# Designing a nanobody against a YafQ family toxin

The starting design is a 118-residue nanobody with no reliably predicted position on its target, a bacterial YafQ family toxin from a type II toxin-antitoxin system. All structures and binding effects here are computed, and none has been checked by experiment.

Target sequence: MRKVSRTTQFKKDVKRIQKRGKRFDTFKSIIIQLAKGEKLSERFRDHALVGEYKGSRECHIEPDWLLIYELTDDEIVLVRTGSHADLFK

Starting design: EVQLVESGGGVVQPGRSLRLSCAASGFTLSFYDMHWVRQAPGKGLEWIGNIRFGGSTNYNPSLKSLVTISRDDSTNTLYLQMNSLRAEDTAIYYCARSDIFTDDFDYWGKGTLVTVSS

Modelled complex:
Amino acid sequence: MRKVSRTTQFKKDVKRIQKRGKRFDTFKSIIIQLAKGEKLSERFRDHALVGEYKGSRECHIEPDWLLIYELTDDEIVLVRTGSHADLFK
Amino acid sequence: EVQLVESGGGVVQPGRSLRLSCAASGFTLSFYDMHWVRQAPGKGLEWIGNIRFGGSTNYNPSLKSLVTISRDDSTNTLYLQMNSLRAEDTAIYYCARSDIFTDDFDYWGKGTLVTVSS
């Protein structure tokens, strides 16, 4: 299984989403699948990012709840999470 | 219902080893960060270490040569192996859970007493 790391900004993002009353069950399931090297369901629209976030991936926990993460053979780094408005102005 | 139940405590002689167990129910232990914490008589809480989601371990630097944290996913059980026990290791030992998203402990066991005495 891959190690899971979090950025300082990700921790702040989580607190913001928790205050909105969001449930994290799906999010935890996605992280477990990624840590095991399992393929995510197509409904999560997991894909590589380009430009400023080159080297990162994005998936949709919900249609307007995104996870930005980096993935190596042995590590997942949780970079950002939130709505499109939270992450992109 | 989430429950954490520690066991394996008791009276043990100095220099001996002891393994504590923490049986988890109501959740899958390996999907969380799991911690051991102790409280000696008349002292505050001392963090011993954890085993994280993904299996990596971290230890209090003052204890790292004396302790090992492990888990058995098939029995949903957390372990603390303690070696070369000394009188100052006398304490109540707790297991605790935290989520992979935050550092906050959300559930604690009731603890198990270890007394190191001749």

Numbering is sequential along each chain, with no antibody scheme applied. Each mutant is built on and compared with the baseline, the best design so far.

## 1. Ile100Asn + Phe101Ala

What does Ile100Asn + Phe101Ala do in the binder's CDR3 loop?

Result: The mutant is predicted to bind worse, so the starting design remains the baseline. Both substitutions remove hydrophobic bulk, but neither design is placed reliably enough for contacts to explain the drop.

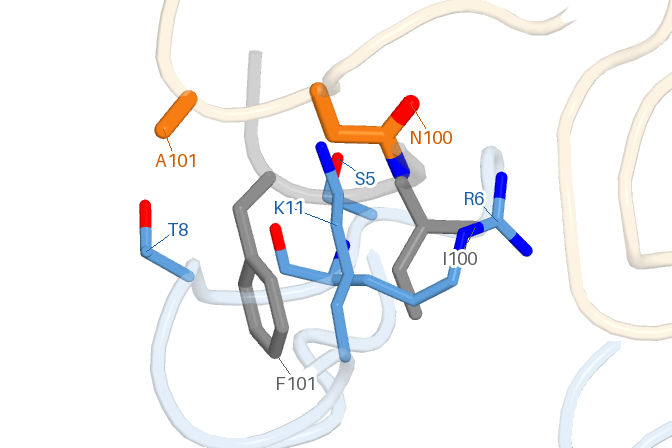
Ile100Asn + Phe101Ala (old side chains gray, new orange) near target Ser5, Arg6, Thr8 and Lys11 (blue), with the old binder laid onto the new pose. In every panel, a dashed line is a polar contact in that particular model; the description keeps to bonds found in a majority of the models.

## 2. Asp33Phe

How does Asp33Phe, in CDR1, affect binding?

Result: This mutant is expected to be a stronger binder and becomes the baseline. The nanobody now takes a well-defined position, with Phe33 against target Arg6. An aromatic ring can lie along an arginine side chain, which may help anchor it.

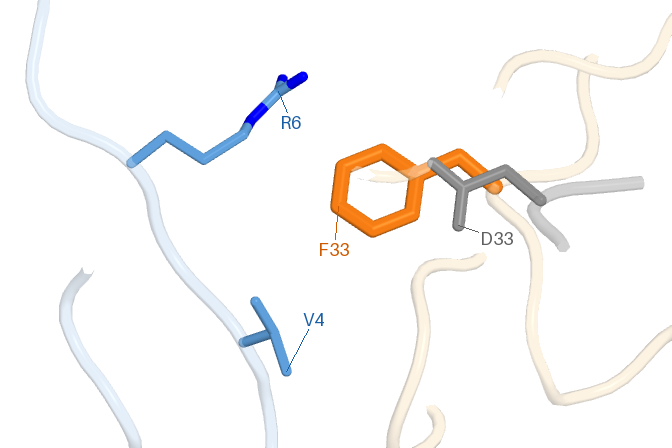
Asp33Phe with target Val4 and Arg6.

## 3. Phe53Trp + Asp99Glu

What follows from Phe53Trp + Asp99Glu, which enlarges side chains in CDR2 and CDR3?

Result: Predicted binding is far worse, and the baseline stays. Binder Phe53 had rested against target Met1, Val4, Ile32 and Ala35, pairing backbones with Val4, while binder Asp99 formed a salt bridge to target Lys28. The mutant has no dependable placement, perhaps because one or both larger side chains fit poorly.

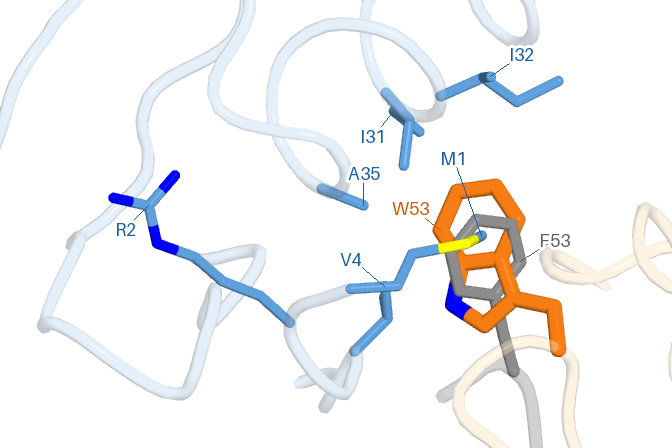
Phe53Trp with target Met1, Val4, Ile32 and Ala35.

## 4. Phe53Leu + Ile100Asn

How does Phe53Leu + Ile100Asn fare?

Result: It is expected to be a much weaker binder and is dropped. In the baseline, Ile100 contacts target Ile31 and hydrogen-bonds through its backbone to target Arg6. The mutant loses its defined position. Polar asparagine may suit this hydrophobic surface badly, though losing the binder's Phe53 ring could also matter.

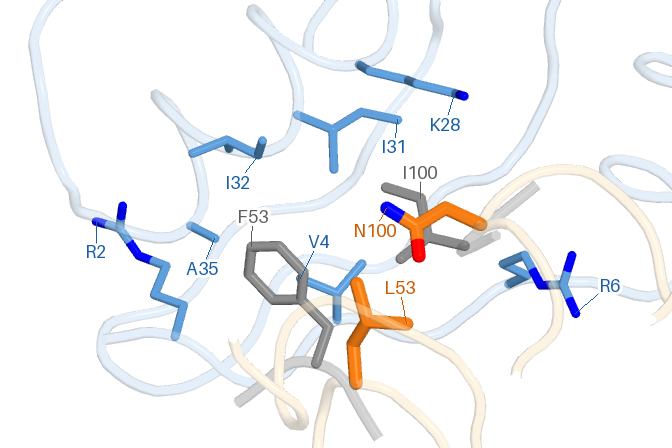
Phe53Leu + Ile100Asn with target Val4, Arg6, Ile31 and Ile32.

## 5. Phe31Gln

What is the effect of Phe31Gln in CDR1?

Result: The mutant is predicted to bind worse and is set aside. Binder Phe31 had lain against target Met1, Ile32 and Lys36, its backbone hydrogen-bonded to target Lys28. With glutamine the placement becomes uncertain, suggesting that this patch prefers a broad, nonpolar ring.

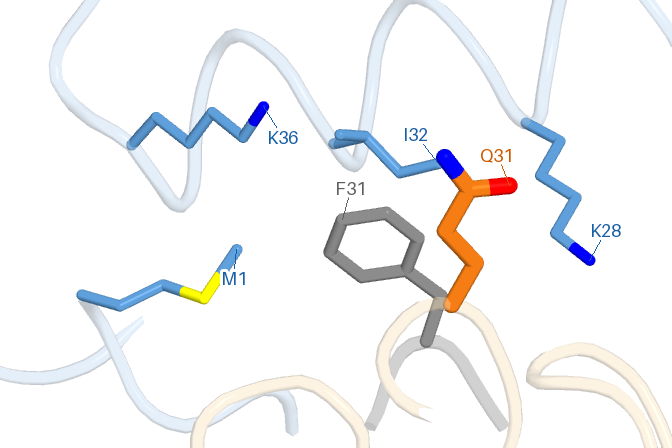
Phe31Gln with target Met1, Lys28, Ile32 and Lys36.

## 6. Phe53Met + Ile100Val

What happens with Phe53Met + Ile100Val?

Result: Predicted binding improves, and both substitutions enter the baseline. Met53 keeps the backbone pairing and contacts target Val4, Ile31 and Ile32. Val100 retains its backbone bond to target Arg6 but leaves target Ile31, which binder Phe101 now reaches, while binder Tyr32 draws away from target Lys28. Slimmer hydrophobic side chains may let the loops settle better, but neither substitution can be credited alone.

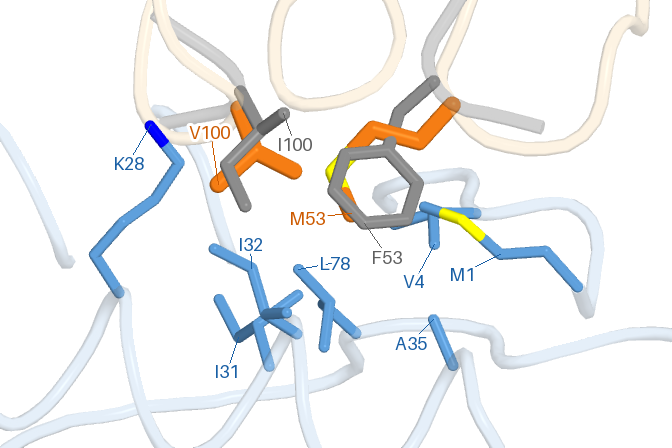
Phe53Met + Ile100Val with target Val4, Lys28, Ile31 and Ile32.

## 7. Phe31Tyr + Ser56Gly

How does Phe31Tyr + Ser56Gly, spanning CDR1 and CDR2, compare?

Result: The mutant is predicted to bind far better and becomes the baseline. Tyr31 preserves the phenylalanine's contacts and adds a hydrogen bond to target Lys36. Gly56 only grazes target Lys3, where serine sat closely, and binder Arg52 gains a hydrogen bond to target Ser5. This comparison cannot tell whether the new bonds or a freer CDR2 matter more.

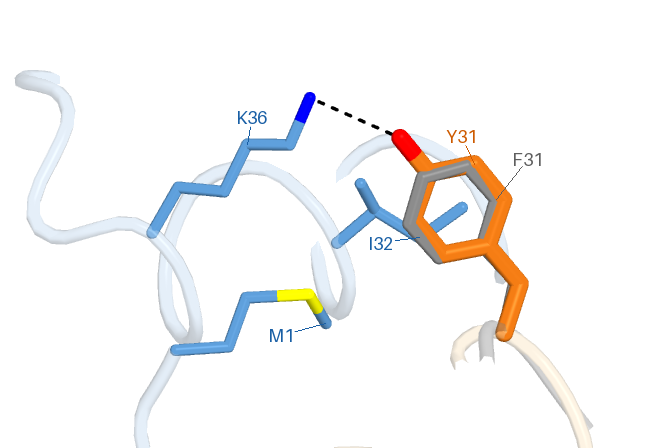
Phe31Tyr with target Met1, Ile32 and Lys36.

## 8. Met53Tyr

What does Met53Tyr do in CDR2?

Result: A much weaker binder is expected, so methionine stays. In this baseline it contacts target Met1, Val4 and Ile31. Tyrosine keeps the backbone pairing but trades target Ile31 for Ile32 and Ala35. Binder Tyr31 loses target Ile32, and both Tyr31 and Asp99 lose their bonds to target Lys28. The ring probably displaces its neighbors, outweighing new contacts by binder Phe33 and Thr102.

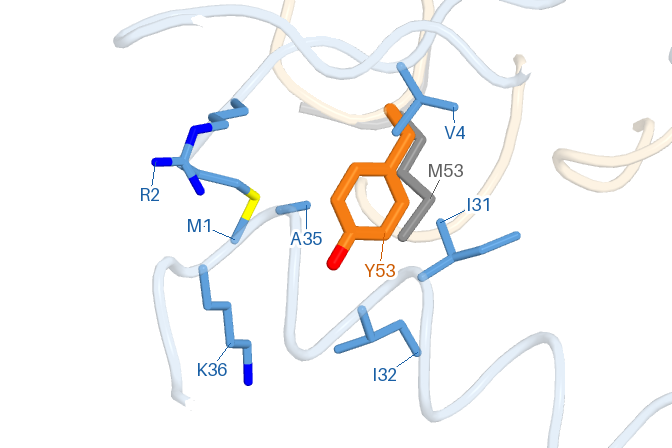
Met53Tyr with target Met1, Val4, Ile31, Ile32 and Ala35.

## 9. Thr102Gly

How does CDR3 respond to Thr102Gly?

Result: The mutant is predicted to bind far worse and is discarded. Thr102 had made a backbone hydrogen bond to target Arg6, and with glycine no clear binding position emerges. Glycine could form the same bond, so extra loop flexibility is a plausible cause.

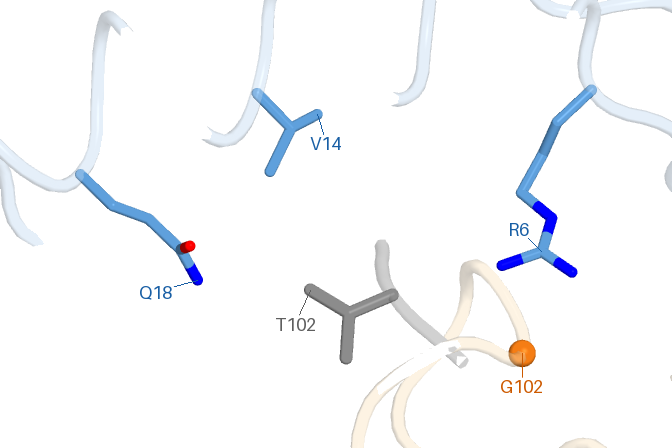
Thr102Gly with target Arg6, Val14 and Gln18, the mutant laid onto the earlier design's pose.

## 10. Arg52Ile + Phe101Val

What comes of Arg52Ile + Phe101Val?

Result: Predicted binding falls sharply, and the baseline stands. Phe101 had nestled among target Val14, Phe24, Phe27, Lys28 and Ile31. Valine reaches target Phe10 but loses Lys28 and Ile31, probably underfilling the site. Ile52 lacks the hydrogen bond to target Ser5, and the binder's bonds to target Lys28 also disappear. Either substitution could be responsible.

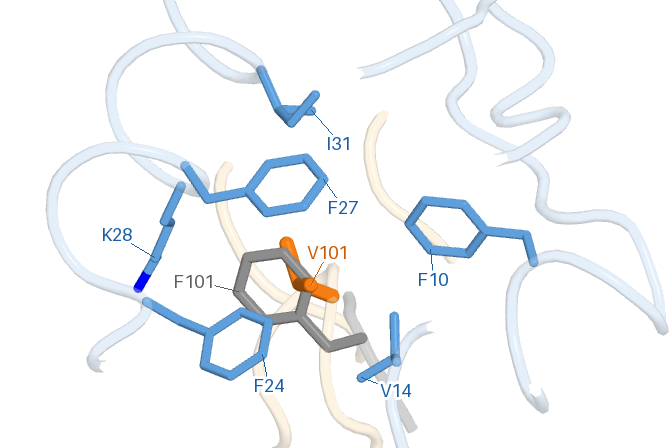
Phe101Val with target Phe10, Val14, Phe24, Phe27, Lys28 and Ile31.

## 11. Phe33Gln + Val100Glu

Where does Phe33Gln + Val100Glu lead?

Result: This is expected to be a far weaker binder and is not kept. Phe33 had leaned on target Arg6, and Val100 on target Lys28, but the mutant cannot be placed reliably. Although both target residues are positively charged, they may favor nonpolar neighbors at these spots.

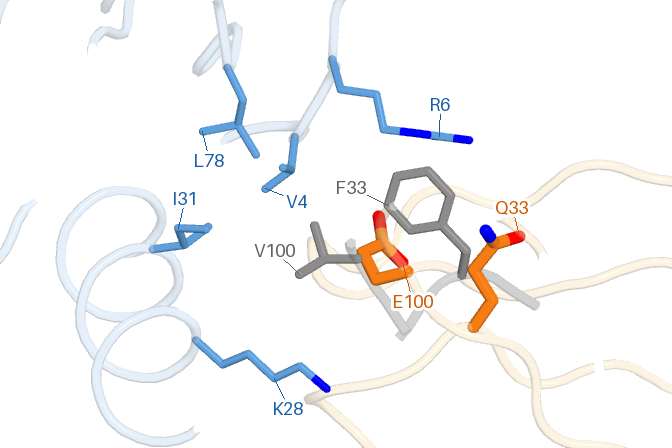
Phe33Gln + Val100Glu with target Val4, Arg6, Lys28 and Ile31.

## 12. Tyr31Asp + Gly54Met

What does Tyr31Asp + Gly54Met change?

Result: The mutant is predicted to bind much worse, leaving the baseline in place. Its position on the target is unresolved. Aspartate removes the ring that covered target Met1, Ile32 and Lys36, while methionine may crowd a spot where Gly54 just skimmed target Met1, Arg2 and Lys3.

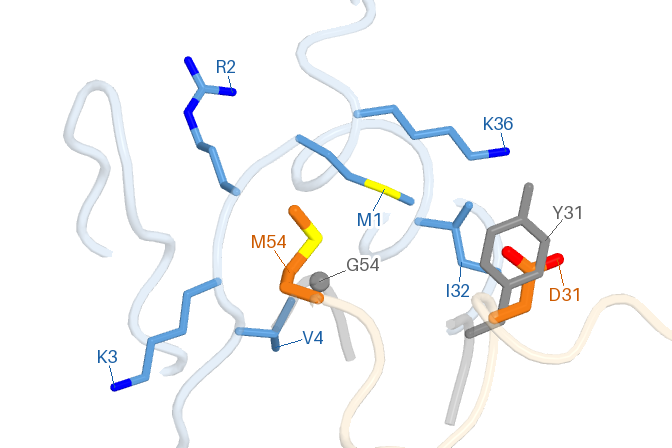
Tyr31Asp + Gly54Met with target Met1, Arg2, Lys3, Ile32 and Lys36.

## 13. Tyr31Asp + Phe101Met

How does Tyr31Asp + Phe101Met perform?

Result: Far weaker binding is predicted, and neither substitution is retained. Asp31 makes only glancing contact with target Met1 and Lys36. Met101 keeps most of phenylalanine's partners, but it and binder Met53 both lose target Ile31. Losing either ring could account for the decline.

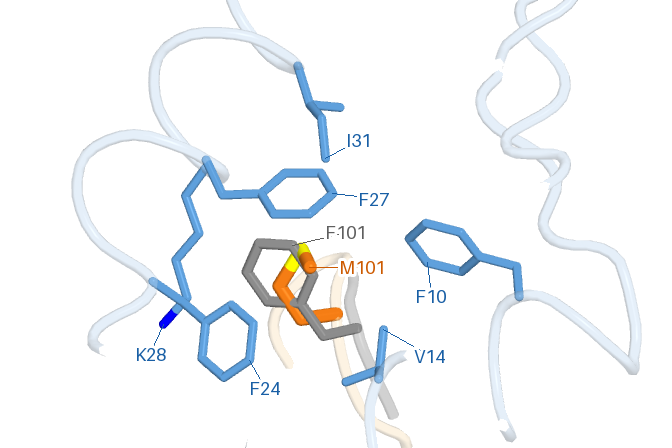
Phe101Met with target Val14, Phe24, Phe27, Lys28 and Ile31.

## 14. Asp103Thr

What is the effect of Asp103Thr in CDR3?

Result: The mutant is expected to be a weaker binder, so aspartate stays. Asp103 forms salt bridges with target Arg6 and Lys11, whereas neutral threonine merely brushes Arg6. The lost charge pairing likely outweighs a new contact between binder Val100 and target Arg6.

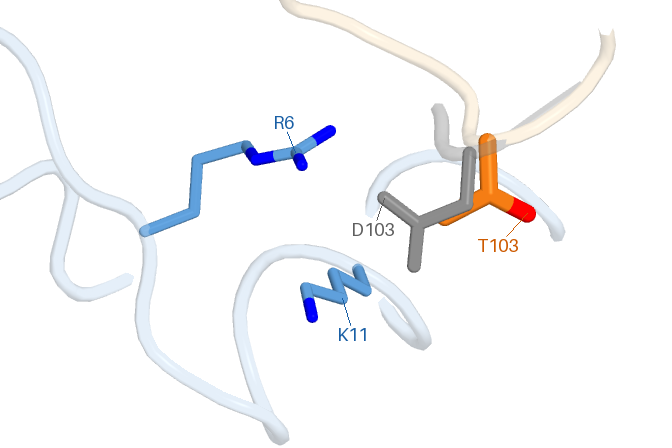
Asp103Thr with target Arg6 and Lys11.

## 15. Arg52Ala + Met53Leu

How does CDR2 respond to Arg52Ala + Met53Leu?

Result: It yields a mutant predicted to bind worse, and the baseline holds. Ala52 loses the hydrogen bond to target Ser5. Leu53 keeps its contact and backbone pairing with target Val4 but misses target Met1 and Ile31. Branched leucine may lack methionine's reach, though its effect is not isolated.

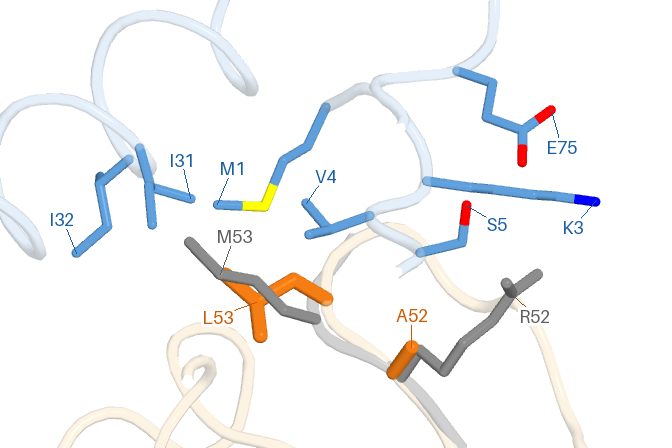
Arg52Ala + Met53Leu with target Met1, Val4, Ser5 and Ile31.

## 16. Tyr32Gly + Thr102Val

What happens with Tyr32Gly + Thr102Val, in CDR1 and CDR3?

Result: A much weaker binder is expected, and the pair is dropped. Tyr32 had only light contact with target Lys28, and glycine makes no lasting contact. Val102 loses the backbone bond to target Arg6, while binder Tyr31 and Asp99 lose their bonds to target Lys28. These wider losses suggest that one or both original residues support loop shape.

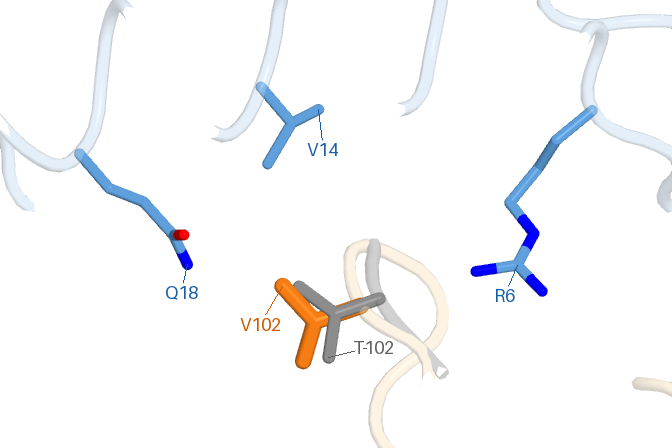
Thr102Val with target Arg6, Val14 and Gln18.

## 17. Tyr31Phe

What does the reversal Tyr31Phe do?

Result: Predicted binding is about the same, and the baseline keeps tyrosine. Phenylalanine preserves the ring contacts and the backbone bond to target Lys28. The hydrogen bonds to target Lys36 and, from binder Arg52, to target Ser5 vanish at little apparent cost. This suggests that Ser56Gly supplied much of the gain in mutant 7.

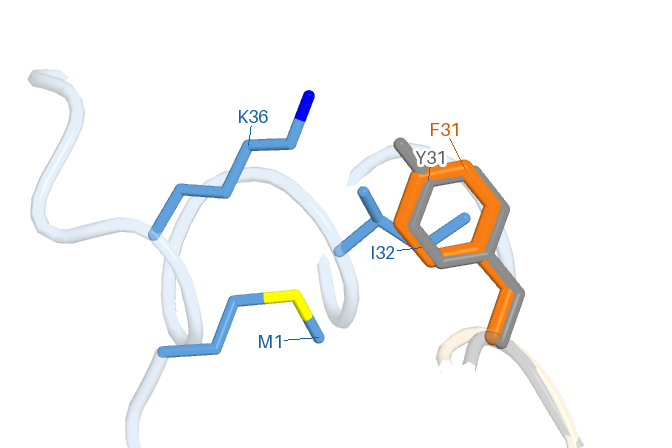
Tyr31Phe with target Met1, Ile32 and Lys36.

## 18. Gly55Lys

How does Gly55Lys, in CDR2, fare?

Result: The mutant is predicted to bind about equally well and is not adopted. Glycine hardly reached target Lys3, whereas lysine lies against it and forms a salt bridge with target Asp74. Binder Met53 loses target Met1, however, and Val100 shifts from target Lys28 to Arg6. The gains and losses may cancel.

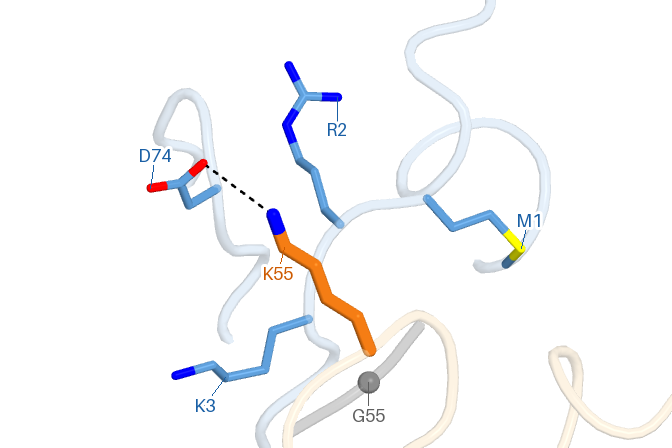
Gly55Lys with target Met1, Arg2, Lys3 and Asp74.

## What the target favors

The best design is mutant 7, which carries Phe31Tyr + Asp33Phe + Phe53Met + Ser56Gly + Ile100Val. It has a well-defined modeled interface and is predicted to bind far better than the start.

Final design: EVQLVESGGGVVQPGRSLRLSCAASGFTLSYYFMHWVRQAPGKGLEWIGNIRMGGGTNYNPSLKSLVTISRDDSTNTLYLQMNSLRAEDTAIYYCARSDVFTDDFDYWGKGTLVTVSS

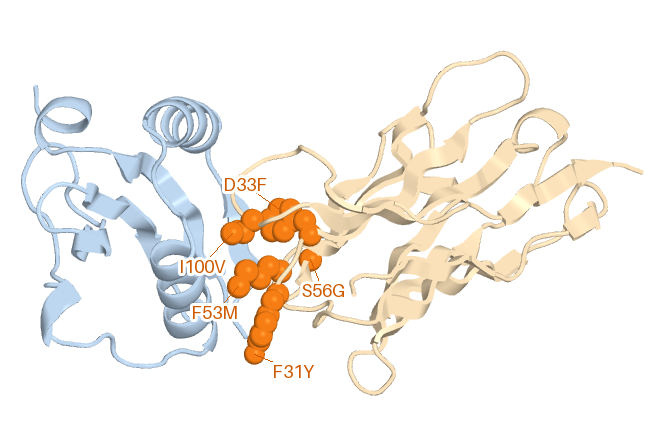
The final complex, with the target pale blue, the binder pale orange and the side chains that differ from the start as orange spheres.

The predictions favor aromatic rings at binder position 31 (tyrosine or phenylalanine, over target Met1, Ile32 and Lys36), at 33 (against target Arg6) and probably at 101 (among the helix residues around target Phe27). They also favor flexible Met53, paired by its backbone with the target strand at Val4, alongside small hydrophobic Val100 and Gly56.

Among polar contacts, they favor binder Asp99 facing target Lys28, Asp103 facing target Arg6 and Lys11, and Thr102 with its backbone bonded to target Arg6. Extra hydrogen bonds or salt bridges do not necessarily improve predicted binding.

The predictions argue against glutamine or aspartate at binder position 31, tyrosine at 53, glycine at 102 and loss of the charge at 103. Tryptophan or leucine at 53, polar residues at 100 and nonaromatic ones at 101 also look unfavorable, although these, like Asp31, appear only in paired substitutions.